Side-chain replacements in a minibinder against acylphosphatase

A protein surface that mixes charged and hydrophobic groups poses a double problem, because a partner must cover the nonpolar side chains while accommodating the charges beside them. The site considered here, on acylphosphatase, was of this kind. A helix presented arginines around a methionine, and the C-terminal loop carried a glutamate followed by aliphatic and aromatic residues.

The target had the sequence MKNVGAHALIEGRVQGVCFRMDTRRAALERNVMGWVRNLPDGRVEALFEGKESDVKSMLKWCESGPVLASVRKVTVDWRDYTGKFDSFEIVFW

The starting design, a 90-residue minibinder with three helices, had the sequence SDFLESPEGQRIFAEIERKKQVALRLLAALQAAVASGASEGEIARLKRELKRTFKEIYDLFMNNFDKSKITREMNKAGMEQLMRAIDALR

Folding the sequences together gives this model.
């Protein structure tokens, strides 16, 4: 199976403590590595790396997000797999 | 073994987020002080207090959460960029 990377920009009412935590949980459940952070402009930014099917599953999860979120739009930029990540982490800055 | 998911890890994460709100309020106060022509001493005091608050946040994060080298460097770079922005306020 092909390994891929996906850069996601998530718009909506999406900046809260639970959103990043739930994104991390969802990624770990799917064996997706990378990171998630809040942007100053109100969006959430994430990088997902893993098997193509797992990354696609993760991106589908992002369309809904956690119960309290209101995801309006997910913009995806597909990238080459780097293999640099050994976990999925929250970036604070 | 995932500390972030533990009750203690979640409390520390929430504390970091609370301190970030304090930092945002201090930043607004600093910007207002600069705009109103406050004394150099008051501006310096606000800068010190803001930097102290950010350092506390950084230390809470780095002391309590195991992070990959890449995300550790991303957090460090973000903190350094923020410190430079604070110093540039007049």
């Amino acid at each position: 199976m092909k390994n891929v990377g996906a850069h996601a920009l998530i718009e909506g009412r999406v900046q809260g403590v639970c959103f990043r935590m739930d994104t991390r949980r969802a990624a770990l459940e799917r064996n997706v590595m990378g990171w998630v952070r809040n942007l100053p402009d109100g969006r959430v930014e994430a990088l997902f790396e893993g098997k193509e099917s797992d990354v696609k599953s993760m991106l589908k999860w992002c369309e809904s997000g956690p119960v309290l979120a209101s995801v309006r739009k997910v913009t995806v930029d597909w990238r080459d797999y780097t293999g640099k990540f050994d976990s999925f982490e929250i970036v604070f800055w | 073994s995932d500390f972030l998911e533990s009750p203690e890890g979640q409390r520390i994460f929430a504390e970091i987020e609370r301190k970030k709100q304090v930092a945002l309020r201090l930043l607004a106060a600093l910007q207002a002080a600069v705009a109103s022509g406050a004394s150099e001493g008051e501006i310096a005091r606000l800068k010190r207090e803001l930097k102290r608050t950010f350092k506390e946040i950084y230390d809470l994060f780095m002391n309590n959460f195991d992070k990959s080298k890449i995300t550790r460097e991303m957090n460090k770079a973000g903190m350094e960029q923020l410190m430079r922005a604070i110093d540039a306020l007049r």

All structures and binding changes described here were predicted by computation, not observed in experiments. Each mutant was made from, and compared with, the best design up to that point, called the reference.

In the starting model, the binder's N-terminal loop and first helix faced the target's helical residues Arg20, Met21, Arg24 and Arg25. All three binder helices, together with the loop before the third, gathered around the target's segment from Glu89 to Trp93.

Replacing Phe54 with Ala improved predicted binding relative to the starting design. From the binder's second helix, the phenyl ring had rested against target Trp93, which alanine only grazed. Binder Phe13 and Glu17 also lost contact with target Val17. These losses did not explain the gain, although the smaller residue may have left the indole more room. This mutant became the reference.

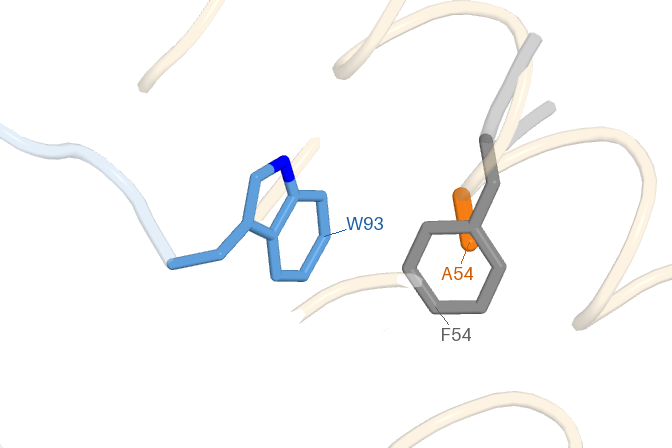
Phe54 to Ala beside target Trp93, with the old side chain in gray, the new one in orange and the target in blue. Throughout, dashed lines are the polar contacts of just the one model drawn; the text follows the consensus of the predictions, so the two can differ.

When Lys20 was changed to Arg, the computed affinity was preserved. The lysine, in the binder's first helix, had touched target Phe92 while lying near the like charge of the target's own Arg20. The new arginine made only glancing contact with target Gln15 and Asn38. Exchanging one long cation for another apparently mattered little, and lysine was kept.

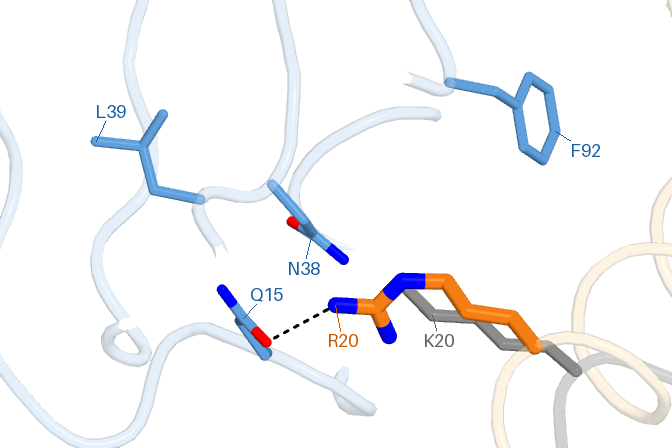
Lys20 to Arg, with target Gln15, Asn38, Leu39 and Phe92.

Introduced into the reference, Asn75 to Met severely impaired modelled binding. This asparagine of the third helix had lain against target Val91 and Trp93 and hydrogen-bonded to the backbone of Phe92 and Trp93. With methionine, the binder could not be placed reliably on the target. A thioether cannot reproduce the hydrogen bonding of an amide, which was a likely cause.

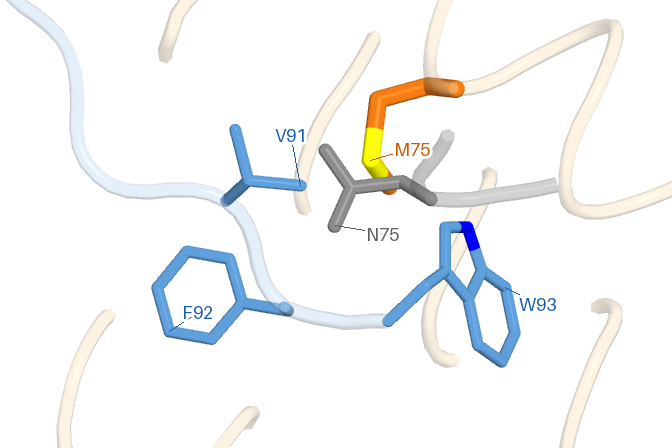
Asn75 to Met, with target Val91, Phe92 and Trp93.

Lys20 to Leu was tried, and predicted binding dropped. Leucine removed the positive charge near target Arg20 and settled against target Trp93, but the binder shifted. Its Glu5, Ile57 and Tyr58 lost their packing against target Arg25, Phe92 and Trp93, respectively. Any relief from charge repulsion seemed to be outweighed by the poorer fit.

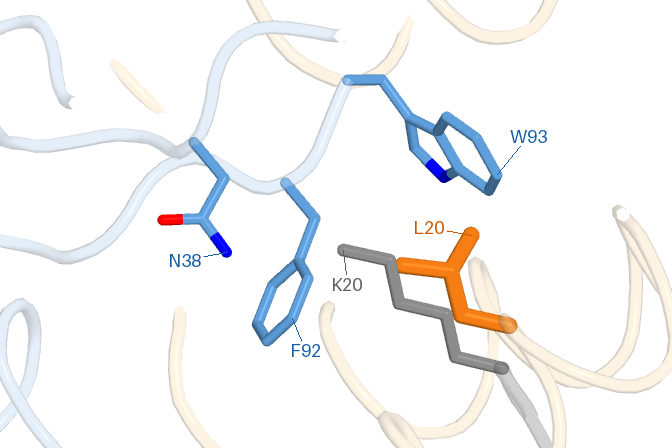
Lys20 to Leu, with target Asn38, Phe92 and Trp93.

For Met74 to Ala, the computed verdict on binding was strongly unfavorable. The methionine had reached from the third helix to target Trp35 and Arg37, on a strand, and to Val91. No dependable arrangement of the complex emerged for the mutant. A long, flexible nonpolar chain can mould itself to such a patch, which a methyl group was presumably too short to cover.

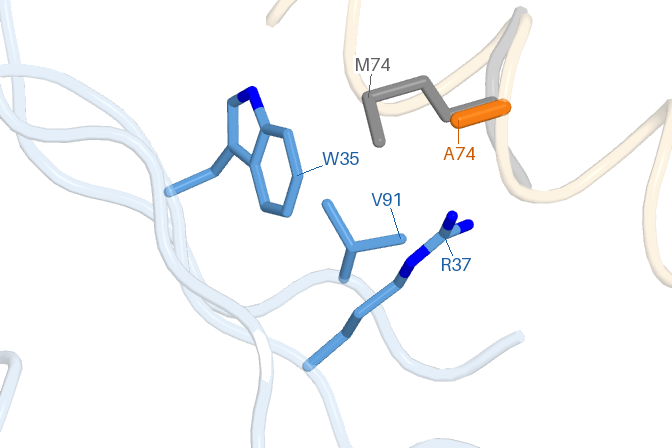
Met74 to Ala, superimposed on the reference pose, with target Trp35, Arg37 and Val91.

In predicted binding, the Gln10 to Arg mutant was impaired. Glutamine in the first helix had only brushed target Met21 and Arg25. Arginine found no lasting partner, and binder Glu5 ceased to pack against Arg25. An added positive charge was plausibly unwelcome opposite a helix already rich in arginine.

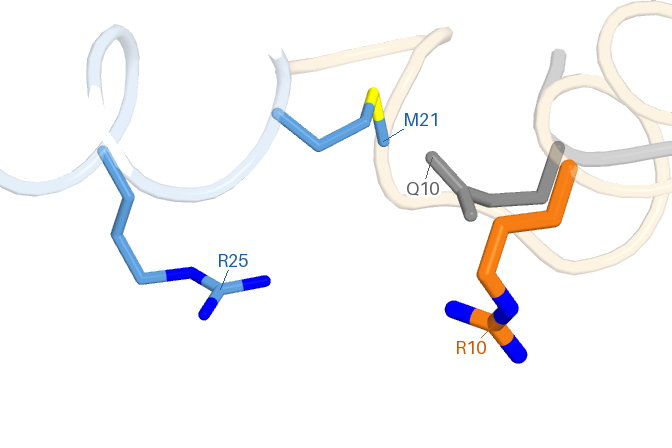
Gln10 to Arg, with target Met21 and Arg25.

The effect of Asn75 to Ile was a large reduction in modelled binding. As with methionine, the binder's position became uncertain, so no new contacts could be assigned. Isoleucine is close to asparagine in size, but it is branched and nonpolar. Its hydrophobic surface apparently could not compensate for the amide's hydrogen bonds to the target backbone.

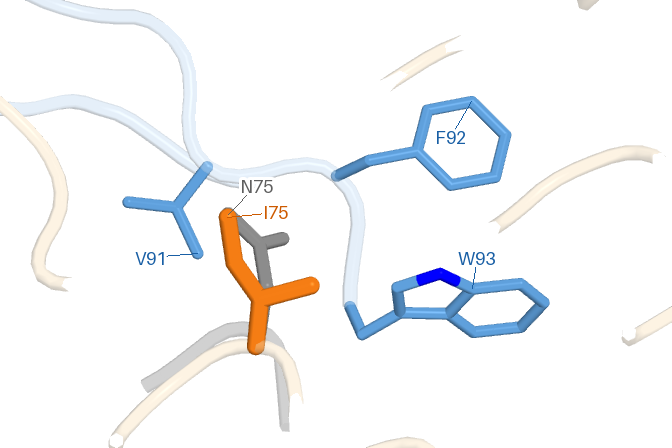
Asn75 to Ile, superimposed on the reference pose, with target Val91, Phe92 and Trp93.

Where Asn75 was replaced by Ala, the expected affinity fell steeply, again without a trustworthy model of the complex. Alanine is too small for crowding to be a likely explanation. All three replacements lacked the amide, which pointed to its pairing with the backbone of target Phe92 and Trp93 as the important feature. Asparagine stayed in the reference.

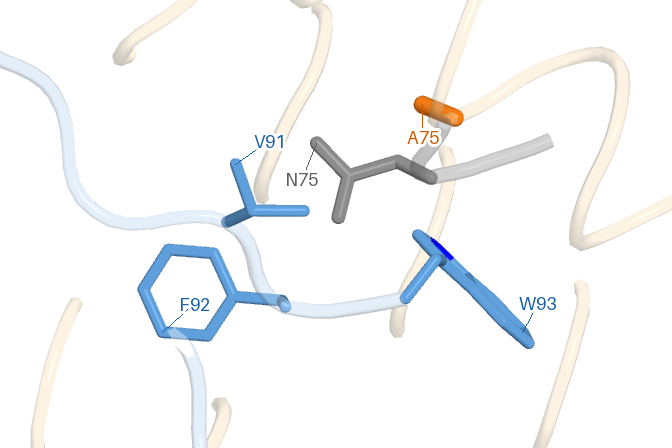
Asn75 to Ala, with target Val91, Phe92 and Trp93.

Placed in the reference, Asp66 to Ala strengthened predicted binding. The aspartate, in the loop between the second and third helices, had held its carboxylate close to that of target Glu89. Alanine scarcely reached the glutamate, so the benefit probably came from removing a repulsion. The replacement was carried forward along with Ala54.

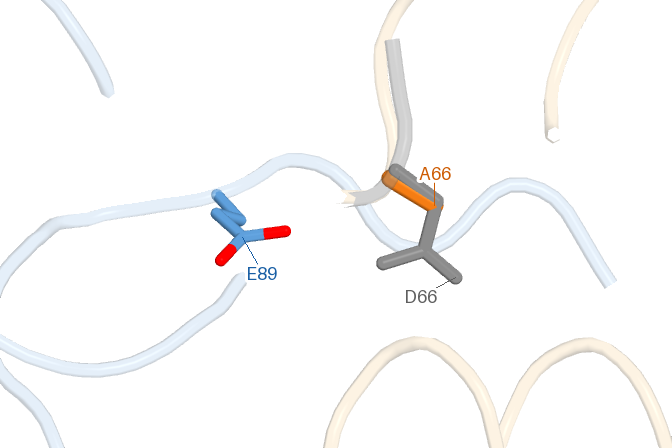
Asp66 to Ala, with target Glu89.

Phe65 to Leu was tested, and binding declined in the model. At the end of the second helix, phenylalanine had made only marginal contact with target Glu89, whereas leucine leaned on target Phe92. Binder Phe13 gained contact with that ring as Lys20 and Ile57 lost it, and binder Phe61 parted from target Ile90. The larger side chain may have helped to position its neighbors despite touching little of the target itself.

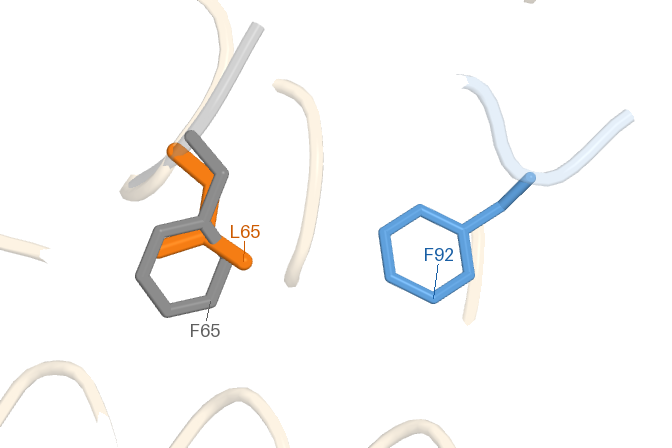
Phe65 to Leu, with target Phe92.

The predicted verdict on Thr71 to Ile was neutral. Threonine, in the third helix, had hydrogen-bonded to target Glu89 and packed against both Glu89 and Val91. Isoleucine gave up the hydrogen bond but kept the packing and extended it to target Trp35, while binder Asn75 no longer lay against target Trp93. Gains and losses appeared to cancel, and the reference retained threonine.

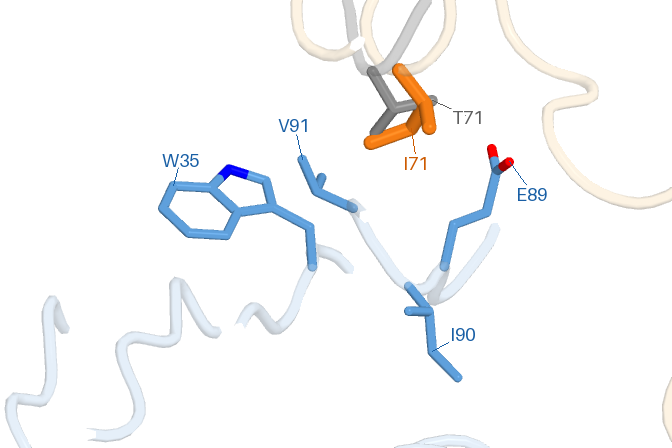
Thr71 to Ile, with target Trp35, Glu89, Ile90 and Val91.

In computed binding, the Asp2 to Gly mutant was much weaker. Aspartate in the N-terminal loop had formed a salt bridge with target Arg24, whereas glycine held no persistent contact. Binder Glu5 switched to Arg24, abandoning its salt bridge and packing with target Arg25. One carboxylate seemingly could not serve both arginines, and glycine may also have loosened the loop.

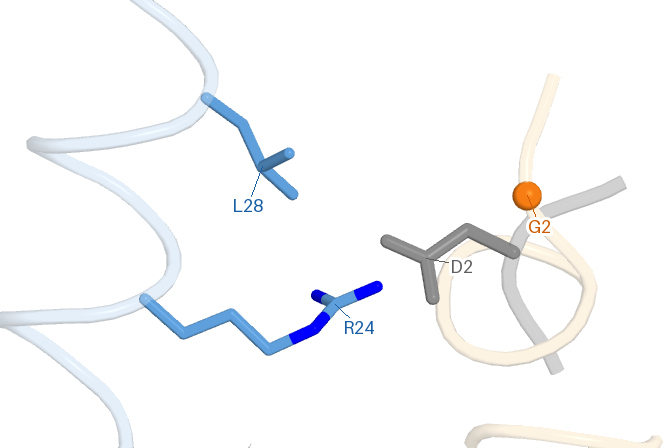
Asp2 to Gly, with target Arg24 and Leu28.

Changing Ile70 to Ser greatly reduced predicted binding relative to the reference. Near the start of the third helix, isoleucine had covered target Lys84 and Phe85. Serine reached only Phe85, and the hydrogen bond from binder Ser68 to target Glu89 disappeared. A small polar residue was probably a poor match for the lysine's hydrocarbon stem and the adjacent aromatic ring.

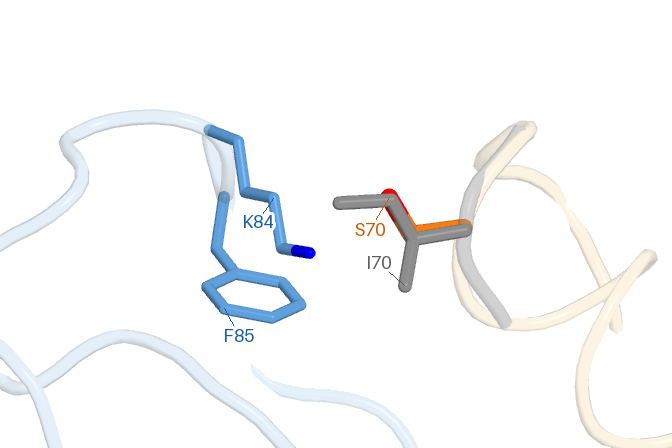
Ile70 to Ser, with target Lys84 and Phe85.

When Gly78 was replaced by Met, the modelled affinity dropped sharply. Glycine in the third helix had just skimmed target Trp93, and methionine made only tenuous contacts with target Arg37, Val91, Phe92 and Trp93. Binder Lys20 moved from Phe92 to Trp93, gaining a hydrogen bond to its backbone, while binder Tyr58 moved the opposite way and Ile16 lost Phe92. The reshuffling suggested that the new side chain occupied space needed by the target's aromatic terminus.

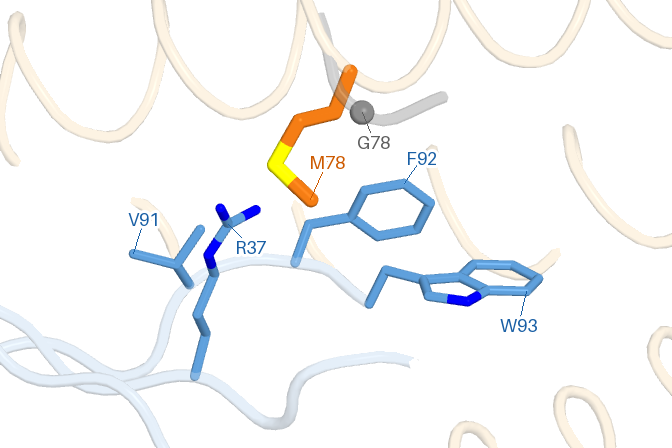
Gly78 to Met, with target Arg37, Val91, Phe92 and Trp93.

Substituted into the reference, Thr71 to Lys badly weakened computed binding. Although lysine could in principle pair with target Glu89, no credible bound position was found. Since isoleucine had been tolerated, loss of the threonine hydroxyl was not a sufficient explanation. More likely, a long charged chain fitted poorly into the partly nonpolar space beside target Val91.

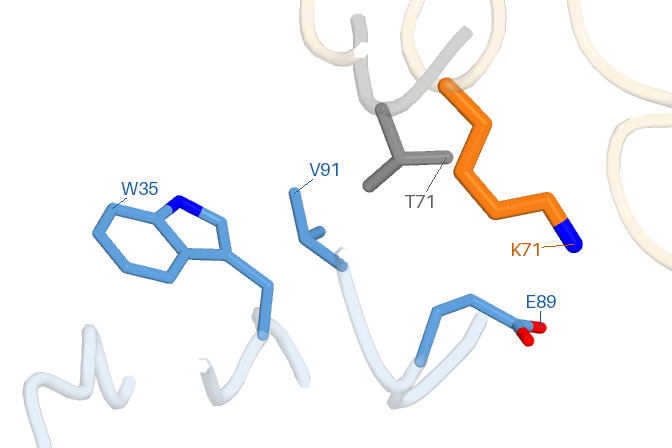
Thr71 to Lys, with target Trp35, Glu89 and Val91.

Lys20 to Glu was tried, and predicted binding rose greatly. Where lysine had faced a like charge, glutamate formed a salt bridge with target Arg20 and also lay against Trp93. Binder Ala23 and Leu24 gained contact with that tryptophan, and Tyr58 with target Phe92. In exchange, binder Glu17 surrendered its salt bridge to Arg20, and Glu5 and Ile16 lost their packing against target Arg25 and Phe92, respectively. As arginine had been neutral and leucine harmful, the gain seemed to depend on supplying a complementary charge, beyond simply removing the positive one. This mutant became the reference.

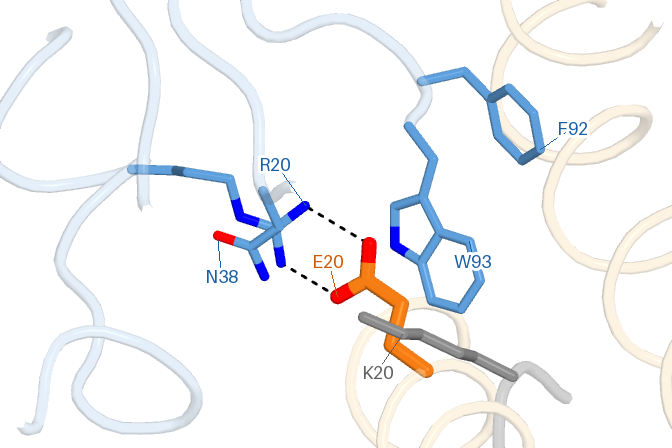
Lys20 to Glu, with target Arg20, Asn38, Phe92 and Trp93.

For Leu4 to Ile, the modelled effect on binding was neutral. From the binder's N-terminal loop, both isomers rested against target Met21 and Arg24. The patch appeared indifferent to where the side chain branched, and leucine was retained.

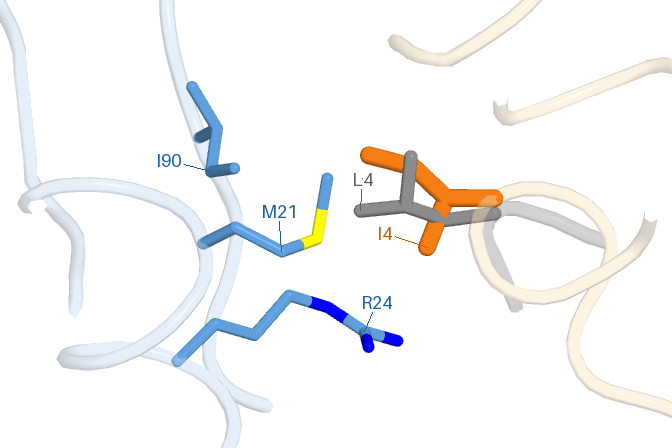
Leu4 to Ile, with target Met21, Arg24 and Ile90.

In expected affinity, the Leu4 to Tyr mutant was essentially unchanged. Tyrosine preserved the contacts with target Met21 and Arg24, reached Ile90 and hydrogen-bonded to its backbone, while binder Phe13 gained contact with target Arg20. The added contacts did not explain the flat result, though the cost of taking a hydroxyl out of water may have offset them. The reference kept leucine.

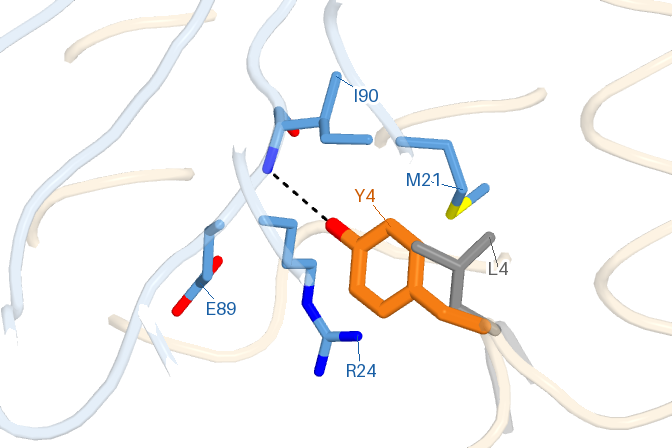
Leu4 to Tyr, with target Met21, Arg24, Glu89 and Ile90.

The best design overall combined Phe54 to Ala, Asp66 to Ala and Lys20 to Glu. It was predicted to bind far better than the starting design, and its interface was modelled with confidence.

Its sequence was SDFLESPEGQRIFAEIERKEQVALRLLAALQAAVASGASEGEIARLKRELKRTAKEIYDLFMNNFAKSKITREMNKAGMEQLMRAIDALR

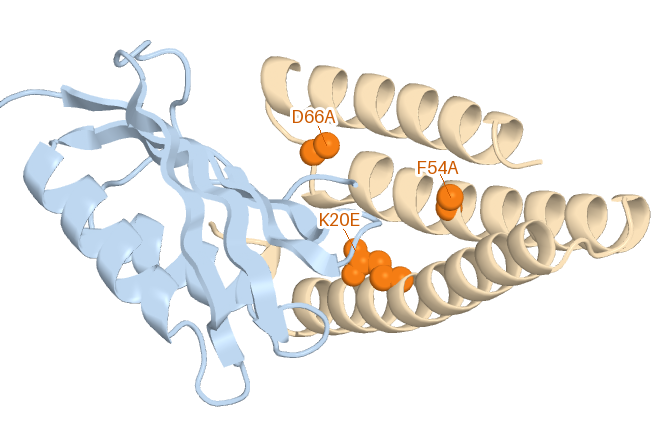
The whole final complex, with the target in pale blue, the binder in pale orange and the side chains that differ from the start as orange spheres.

Taken together, the predictions favored a binder that matched the target's charges locally. Facing the basic helix, the preferred design placed the carboxylates of Glu20, Asp2 and Glu5 against target Arg20, Arg24 and Arg25, respectively, although Glu5 itself was never varied. Beside target Glu89, by contrast, neutral alanine at binder position 66 was preferred to an acid.

Along the third helix, the predictions favored an amide at position 75 to engage the target's backbone and substantial nonpolar side chains at 70 and 74. Position 71 accepted threonine or isoleucine. Small residues were preferred at 54 and 78, near target Trp93, and phenylalanine was preferred to leucine at 65, whereas position 4 took leucine, isoleucine or tyrosine about equally. The changes to avoid, on this computed evidence, were a positive charge at 10 or 71, leucine at 20, bulk at 78, and removal of the acid at 2, the amide at 75 or the hydrophobic reach of 70 and 74.